# Design review: a minibinder for Protein SCO1/2

The target is Protein SCO1/2 from *Thiohalomonas denitrificans*.

Target sequence: MRTALATFLVLLTGVGMLWTATDGARAFTTEGARRLDIRESPRPVPALILQDHTGSRFGLERFRGSWVVLDFIYTRCADLCITAGNTLSEIRDGLPDKRLGRDVSLLSISFDPTHDQLPQLEYYARRYRAHADHWSIARTSEPDRLPALLDTFGVTVIPDGWGGYEHNAAMYVIDPGGRLVAIFDYDDPSAVLVFLEGRP

Starting binder: GPAEAAERRERLREIQESVDSIAATMEKHGVDDPQLVRDFAAVKEALAEAKRDPEVDLRALHAQRKAFKRALLREIDRTQ

Predicted structure:
């Protein structure tokens, strides 16, 4: 009895210390801690003027009152952007018709606005059947403001010396108040859909 | 021939600009992971060797830089 009680108390203490120190293991990595911090303290998204694949021009504030699922792209991307475009396609297809293009919008923003002009954006949109009533493929006409946007989202872009880029990809959620509230892995559409399900 | 050498010199210049961008990125994010610092030094040494020796394969150097950039981005994600 004493040995079993002592063993049980050691196990409880060890589990309790680990769970407290790791906050349920969610904050074990620095990126995990950053994503938790964004949920606890949402970040205001800086203003930016966009032009989408239809030629329509608008500011990010157009999306106020709606949820936005956002990724960053460049149209010459071969492998990563295929996965990200497929993920946004799955999110689109998983949203109820009453939400898609109504209180949930999809947005892909190019970080390569010099190369990604309307024809390139149009081609990207056709590939994923992105219709502007619910999914905008956009560039900015304000390239000087793009670094501040990328910094808010924690996106690092590194030129590859061949006209392409390496970047850290994710899916981002902006709330109806225009704040970044969640970051998900770029290949996990289910996590995004679950997040949105309980949020009108 | 002379055209191939000119193309190689232009490619090496573009690679140097890419390496300079990597250095700037590491400085901006305060990257101090010892393995990444050593691996970046190896990238710089490989570029210097490619400038000295025309037989050095630039495709291998491109692959090395790509692998390094992906490791760098993973570390930036982990530390931000």
């Amino acid at each position: 009895m004493r040995t079993a009680l002592a063993t049980f108390l050691v196990l409880l203490t060890g589990v309790g210390m680990l769970w407290t120190a790791t906050d349920g293991a969610r904050a074990f990595t620095t990126e995990g801690a950053r994503r938790l911090d964004i949920r606890e303290s949402p970040r205001p998204v800086p203003a930016l003027i966009l032009q989408d694949h239809t030629g329509s021009r608008f500011g990010l504030e157009r999306f106020r009152g709606s949820w936005v699922v956002l990724d960053f792209i460049y149209t010459r991307c071969a492998d990563l952007c295929i996965t990200a475009g497929n993920t946004l396609s799955e999110i689109r297809d998983g949203l109820p018709d009453k939400r898609l293009g109504r209180d949930v919008s999809l947005l892909s923003i190019s970080f390569d606005p010099t190369h990604d002009q309307l024809p390139q954006l149009e081609y990207y949109a056709r590939r994923y059947r992105a219709h502007a009533d619910h999914w905008s493929i956009a560039r900015t006409s304000e390239p000087d403001r793009l670094p501040a946007l990328l910094d808010t989202f924690g996106v690092t872009v590194i030129p590859d010396g061949w006209g392409g880029y390496e970047h850290n990809a994710a899916m981002y959620v902006i709330d109806p108040g225009g704040r970044l509230v969640a970051i998900f892995d770029y290949d996990d559409p289910s996590a995004v859909l679950v997040f949105l399900e309980g949020r009108p | 021939g002379p055209a191939e050498a000119a193309e190689r010199r232009e490619r090496l210049r573009e690679i140097q600009e890419s390496v300079d961008s990597i250095a700037a990125t590491m400085e901006k994010h305060g990257v101090d992971d010892p393995q990444l610092v050593r691996d970046f030094a190896a990238v710089k040494e490989a570029l210097a060797e490619a400038k000295r020796d025309p037989e050095v394969d630039l495709r291998a150097l491109h692959a090395q830089r790509k692998a390094f950039k992906r490791a760098l981005l993973r570390e930036i994600d982990r530390t931000q």

All structures and binding outcomes here are computed, not measured.

## 1. I22K and L73Y

If I22K and L73Y are made, binding is predicted to be poorer, so the starting design remains the reference. Binder Leu73, on helix 3, rests against target Thr156, Ile158, Glu166 and His167, while Ile22, on helix 1, grazes target Ile158. The variant has no reliable pose, but a charge and a bulky ring may both fit badly around that nonpolar target residue.

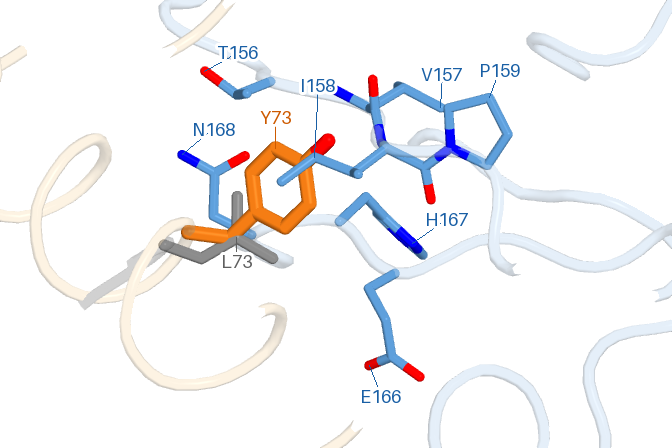
L73Y overlaid on the reference pose near target Thr156, Ile158 and His167, with the old side chain gray, the new one orange and target residues blue. Throughout, dashed lines are the polar contacts of just the one model drawn; the text follows the consensus of the predictions, so the two can differ.

## 2. S21N and L72N

Bearing S21N and L72N, the binder is expected to bind less strongly than the reference. Binder Ser21 and Leu72 only brush target Pro159 and Ile158, respectively, and the variant's placement is uncertain, so contacts explain little. Asparagine is a poor helix former and could unsettle either helix.

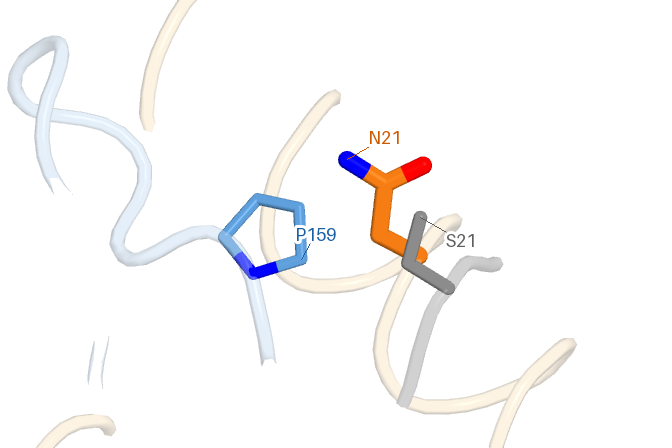
S21N beside target Pro159.

## 3. H62I and T79A

The H62I and T79A variant is predicted to be about as good a binder as the reference, and it is not kept. Binder His62 lies against target Trp162 and binder Thr79 skims target Thr30, but neither replacement holds a steady contact.

Binder Glu14, Ile15 and Arg65 now meet Trp162. This may offset those losses and two others: the salt bridge from binder Arg70 to target Glu166, and the hydrogen bond from the binder's Arg78 backbone to Thr30.

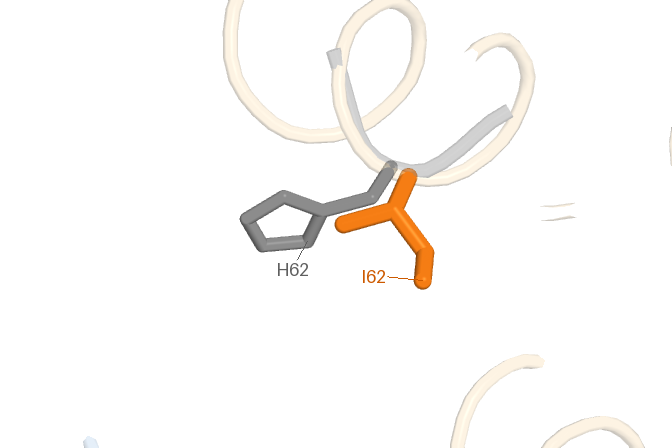
H62I, with the old binder overlaid on the new pose and no target residue near enough to draw.

## 4. T25W and L73M

Relative to the reference, T25W and L73M make the predicted interaction weaker. Binder Thr25 and Leu73 both sit against target Ile158, from different helices. No dependable pose emerges for the variant. Tryptophan may be too large for this shared space, or flexible methionine may fill it less well than leucine.

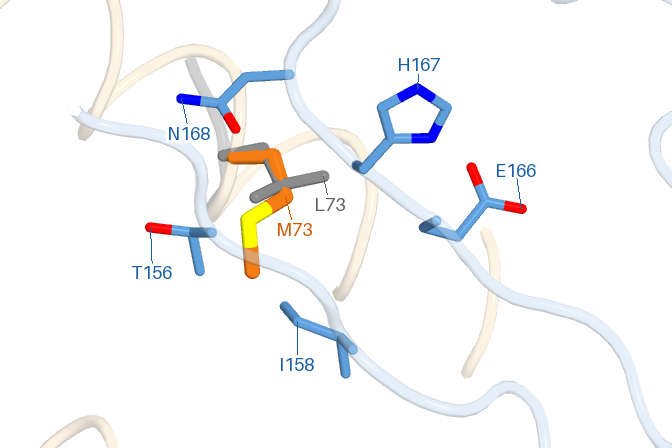
L73M overlaid on the reference pose near target Thr156, Ile158, Glu166 and His167.

## 5. R11M and H29Y

With R11M and H29Y, binding is expected to be poorer than for the reference. Binder Arg11 hydrogen-bonds to the backbone of target Gly161 and leans on target Trp162, while binder His29 hydrogen-bonds to target Thr156. The new contacts are unresolved, but methionine cannot donate arginine's bond, and tyrosine may overreach histidine's partner.

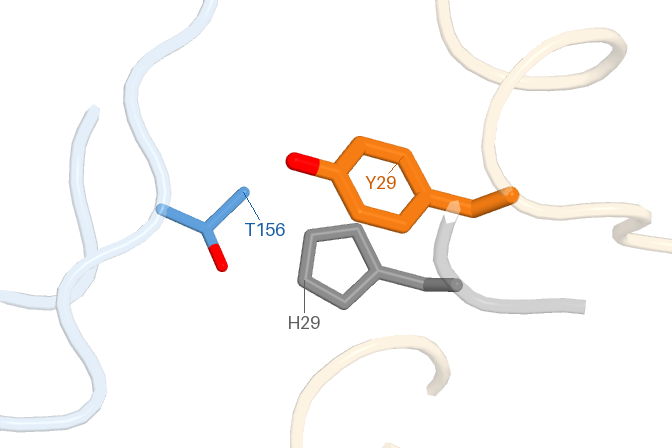
H29Y beside target Thr156.

## 6. R70N and L73Y

Carrying R70N and L73Y, the binder is predicted to bind less strongly than the reference. Binder Arg70 forms salt bridges with target Asp79 and Glu166, which a short, neutral asparagine cannot reproduce. Tyrosine may also crowd the site that binder Leu73 fills. Without a trustworthy pose, both explanations are tentative.

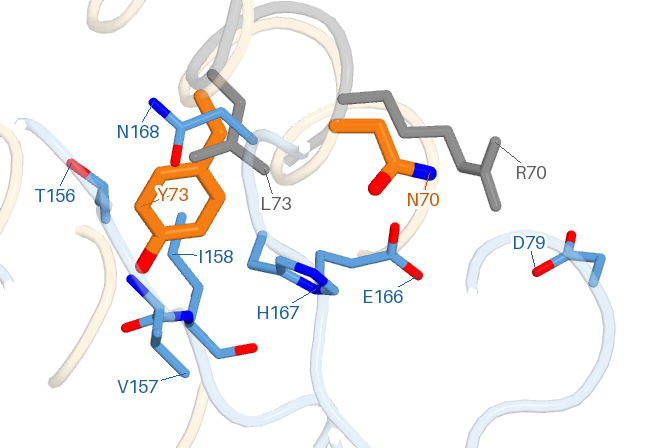
L73Y and R70N overlaid on the reference pose near target Asp79, Thr156, Ile158 and Glu166.

## 7. K66I and Q80S

The K66I and Q80S variant is modelled as a worse binder than the reference. Binder Lys66 lies along target Glu166. The binder's terminal Gln80 touches target Arg34 and Gly154 and hydrogen-bonds to the latter's backbone. Serine may be too short to do the same, although the variant cannot be placed reliably enough to tell.

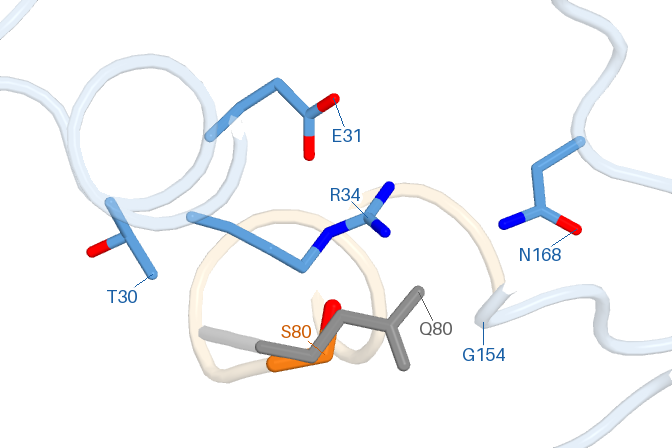
Q80S near target Thr30, Arg34 and Gly154.

## 8. R70N and R78S

Compared with the reference, R70N and R78S weaken the computed interaction. Binder Arg78 bonds to target Thr30 and Glu31 through its backbone, which serine could in principle also do. The variant's pose is uncertain, but this second setback involving R70N suggests that the charge facing target Asp79 and Glu166 matters.

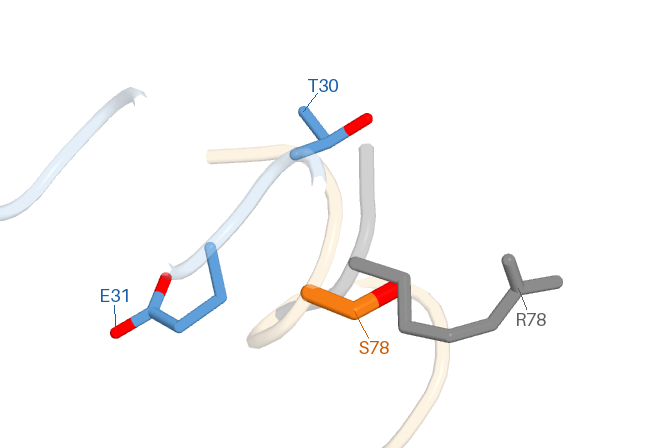
R78S overlaid on the reference pose beside target Thr30 and Glu31.

## 9. E14M and K44Q

If E14M and K44Q are made, predicted binding is far better, and this variant becomes the reference. Binder Glu14 hardly reaches target Gly161, whereas Met14 settles against it. Glycine leaves its backbone exposed, which may suit a flexible nonpolar side chain better than a carboxylate.

Elsewhere, binder His62 and Lys69 gain contact with target Asp160, and binder Lys66 gains a salt bridge to target Asp79. Position 44, on helix 2, has no steady target contact before or after, so E14M is the likelier cause, though it is not tested alone.

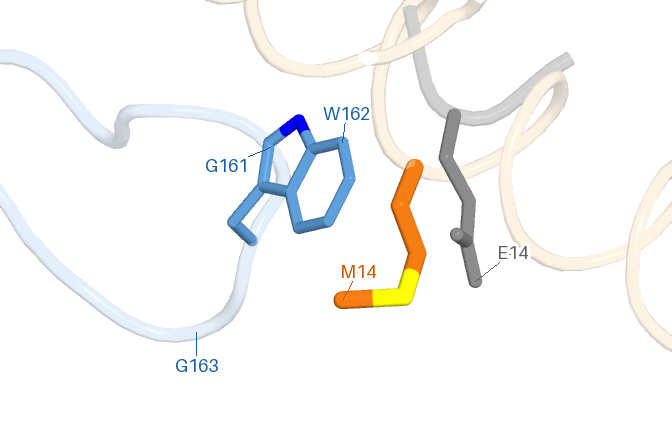
E14M beside target Gly161, Trp162 and Gly163.

## 10. K66R and K69I

Bearing K66R and K69I, the binder is predicted to bind far more strongly, and both edits join Met14 and Gln44 in the reference. Binder Arg66 still touches target Glu166 but lacks lysine's salt bridge to target Asp79. Binder Ile69 keeps the contacts with target Ile158 and Glu166 and gives up target Asp160.

Binder Met14 now also reaches target Trp162, and binder Arg70 adds packing against Glu166. Replacing a charge with a branched hydrocarbon beside Ile158 plausibly helps, but the two edits cannot be separated.

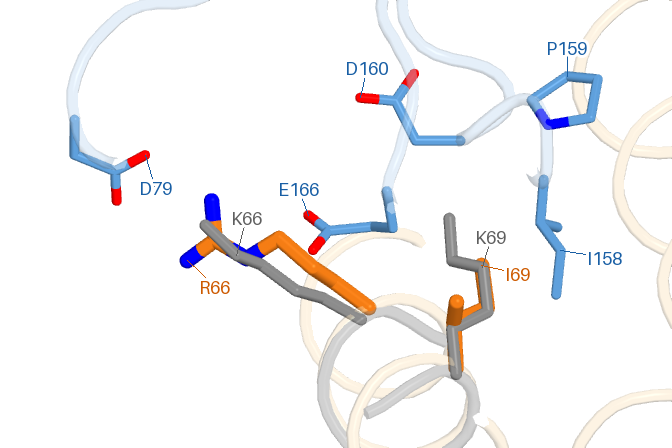
K69I and K66R near target Asp79, Ile158, Asp160 and Glu166.

## 11. S18F and I22M

The S18F and I22M variant is computed to be a far worse binder than the reference. Binder Ser18 hydrogen-bonds to the backbone of target Pro159, and binder Ile22 sits at the edge of target Ile158. Phenylalanine removes the hydroxyl and adds bulk close to the target backbone. That could explain why no convincing pose is found, though Met22 may contribute.

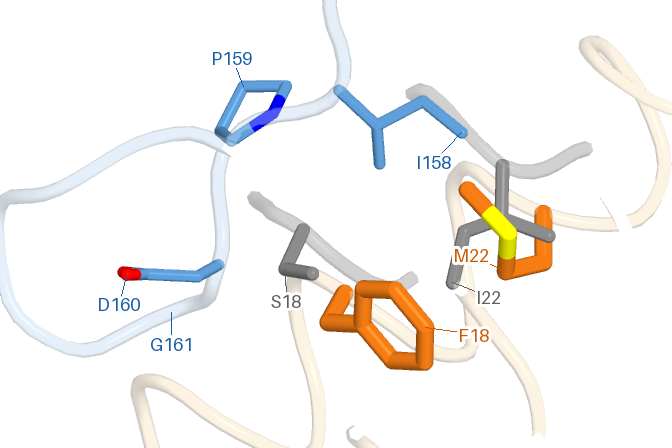
S18F and I22M near target Ile158, Pro159, Asp160 and Gly161.

## 12. I15L and H62Q

Relative to the reference, I15L and H62Q make the predicted interaction much weaker. Binder Leu15 presses on target Gly161 and Trp162, which Ile15 only grazes. Binder Gln62 gains a hydrogen bond to Trp162 but loses histidine's contact with target Asp160. Binder Arg65 adds packing on Asp160, while binder Arg59 leaves Trp162. These mixed changes do not explain so large a drop.

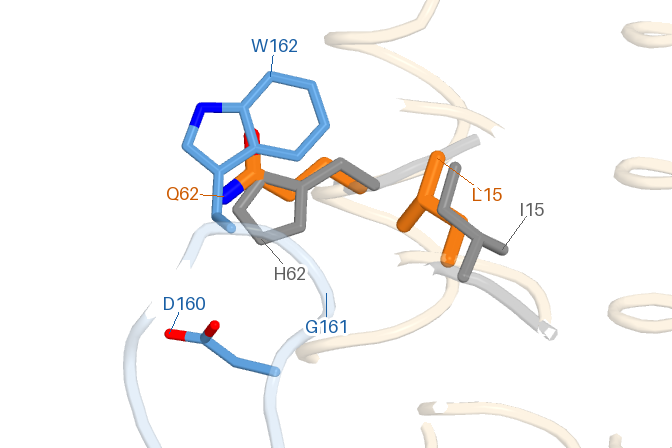
H62Q and I15L around target Asp160, Gly161 and Trp162.

## 13. M14Q and Q80N

With M14Q and Q80N, binding is expected to be poorer than for the reference. Binder Gln14 keeps methionine's contact with target Gly161 but not with target Trp162. Binder Gln80 has hydrogen bonds to target Arg34 and Gly154, whereas the shorter Asn80 merely brushes them. Either loss could account for the result.

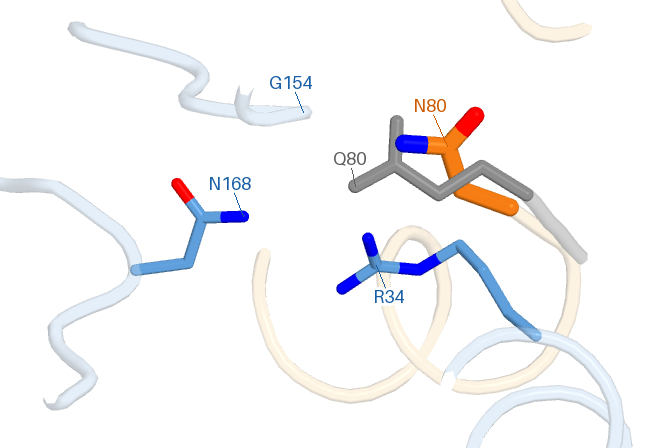
Q80N near target Arg34, Gly154 and Asn168.

## 14. K28T and L73F

Carrying K28T and L73F, the binder is predicted to bind far less strongly than the reference. Binder Thr28 loses lysine's salt bridge to target Asp151. Binder Phe73 keeps leucine's partners and adds target Ile158 and Asn168. However, binder Arg70 loses its salt bridge and packing with target Glu166, and binder Asp77 no longer nestles against Asn168. The ring may be gaining contact at its neighbours' expense.

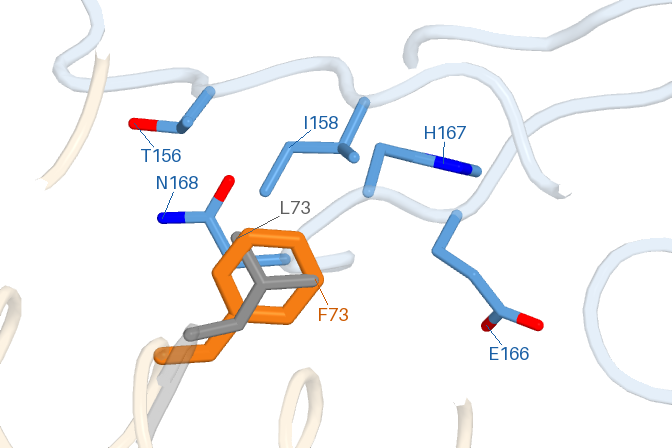
L73F among target Thr156, Ile158, Glu166, His167 and Asn168.

## 15. R70L and D77S

The R70L and D77S variant is modelled as a worse binder than the reference. Binder Leu70 forfeits the salt bridges to target Asp79 and Glu166. Binder Ser77 preserves the hydrogen bond to target Asn168 but not aspartate's packing. As in the R70N variants, removing the positive charge opposite this acidic pair is a plausible cost.

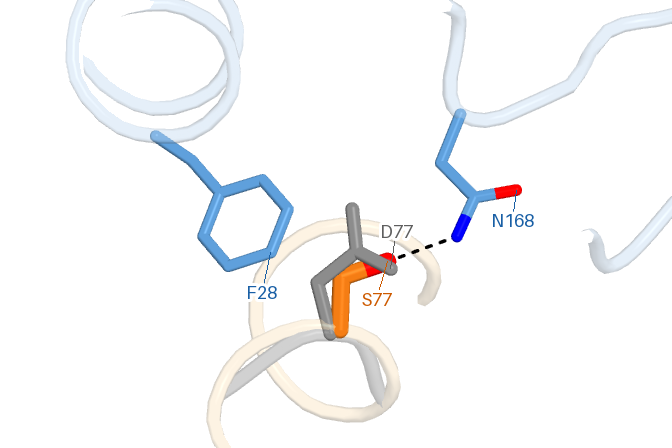
D77S near target Phe28 and Asn168, with the old binder overlaid on the new pose.

## 16. R11V and R65K

Against the reference, R11V and R65K leave the predicted interaction about as strong, and neither is carried forward. Binder Val11 touches target Trp162 as Arg11 does, and binder Lys65 keeps arginine's hydrogen bond to the backbone of target Asp160. Each replacement appears able to do the same job as the original.

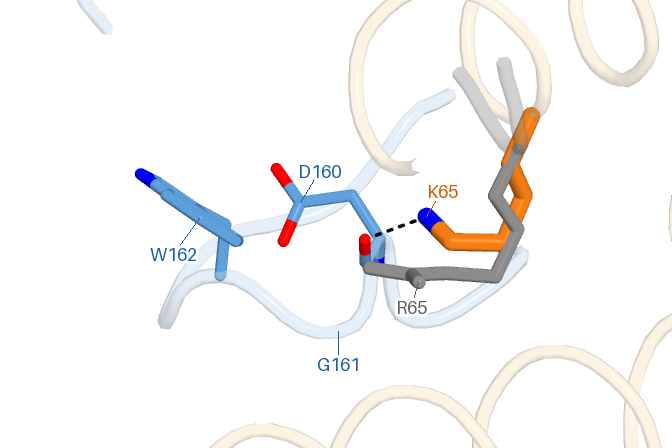
R65K beside target Asp160, Gly161 and Trp162.

## 17. M14E and I22L

If M14E and I22L are made, predicted binding is far poorer than for the reference. Binder Glu14 loses target Trp162 and scarcely meets target Gly161. Binder Arg59 also leaves Trp162, and binder His62 leaves target Asp160. Binder Leu22 makes fuller contact with target Ile158, yet the result fits a preference for methionine at position 14, without ruling out a cost from I22L.

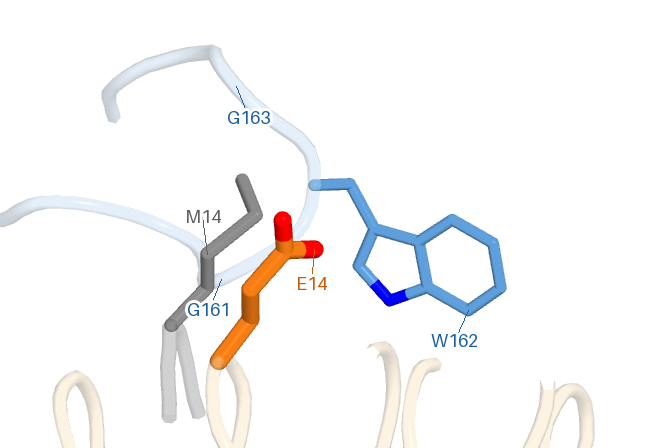
M14E beside target Gly161, Trp162 and Gly163.

## The final design

The best design is variant 10, which carries E14M, K44Q, K66R and K69I. It is predicted to bind far better than the start, and its interface is modelled with confidence.

Final binder: GPAEAAERRERLRMIQESVDSIAATMEKHGVDDPQLVRDFAAVQEALAEAKRDPEVDLRALHAQRRAFIRALLREIDRTQ

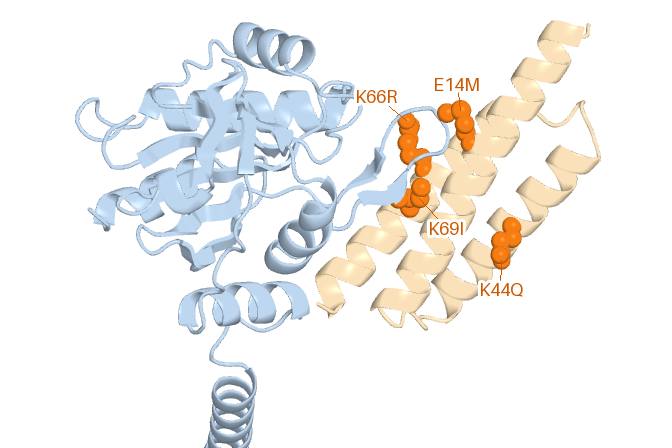
The final complex, with the target pale blue, the binder pale orange and the side chains changed by E14M, K44Q, K66R and K69I as orange spheres.

## What this target wants from a binder

The predictions favor a binder whose helices 1 and 3 grip the target stretch from Thr156 to Asn168. Every variant pairs two edits, so preferences at single positions are inferences.

Nonpolar side chains of moderate size are favored at binder Met14, against target Gly161 and Trp162; at binder Ile69, against target Ile158 and Glu166; and at binder Leu73, against target Thr156, Glu166 and His167. Binder Arg66 accompanies Ile69 and also lies on Glu166.

Around them, the predictions favor positive charges at binder Arg70, facing target Asp79 and Glu166, and at binder Lys28, facing target Asp151. They also favor a small hydrogen-bond donor at binder Ser18 and glutamine's reach at position 80. Binder positions 11 and 65 appear to tolerate replacements that preserve their contacts.

The changes to avoid in the binder are aromatic bulk at positions 18, 25 and 73, glutamate or glutamine at 14, and neutral residues at 70. Every variant that replaces binder Ile22 also fares worse. Extra contact at one position is a poor guide to predicted binding when its neighbours lose theirs.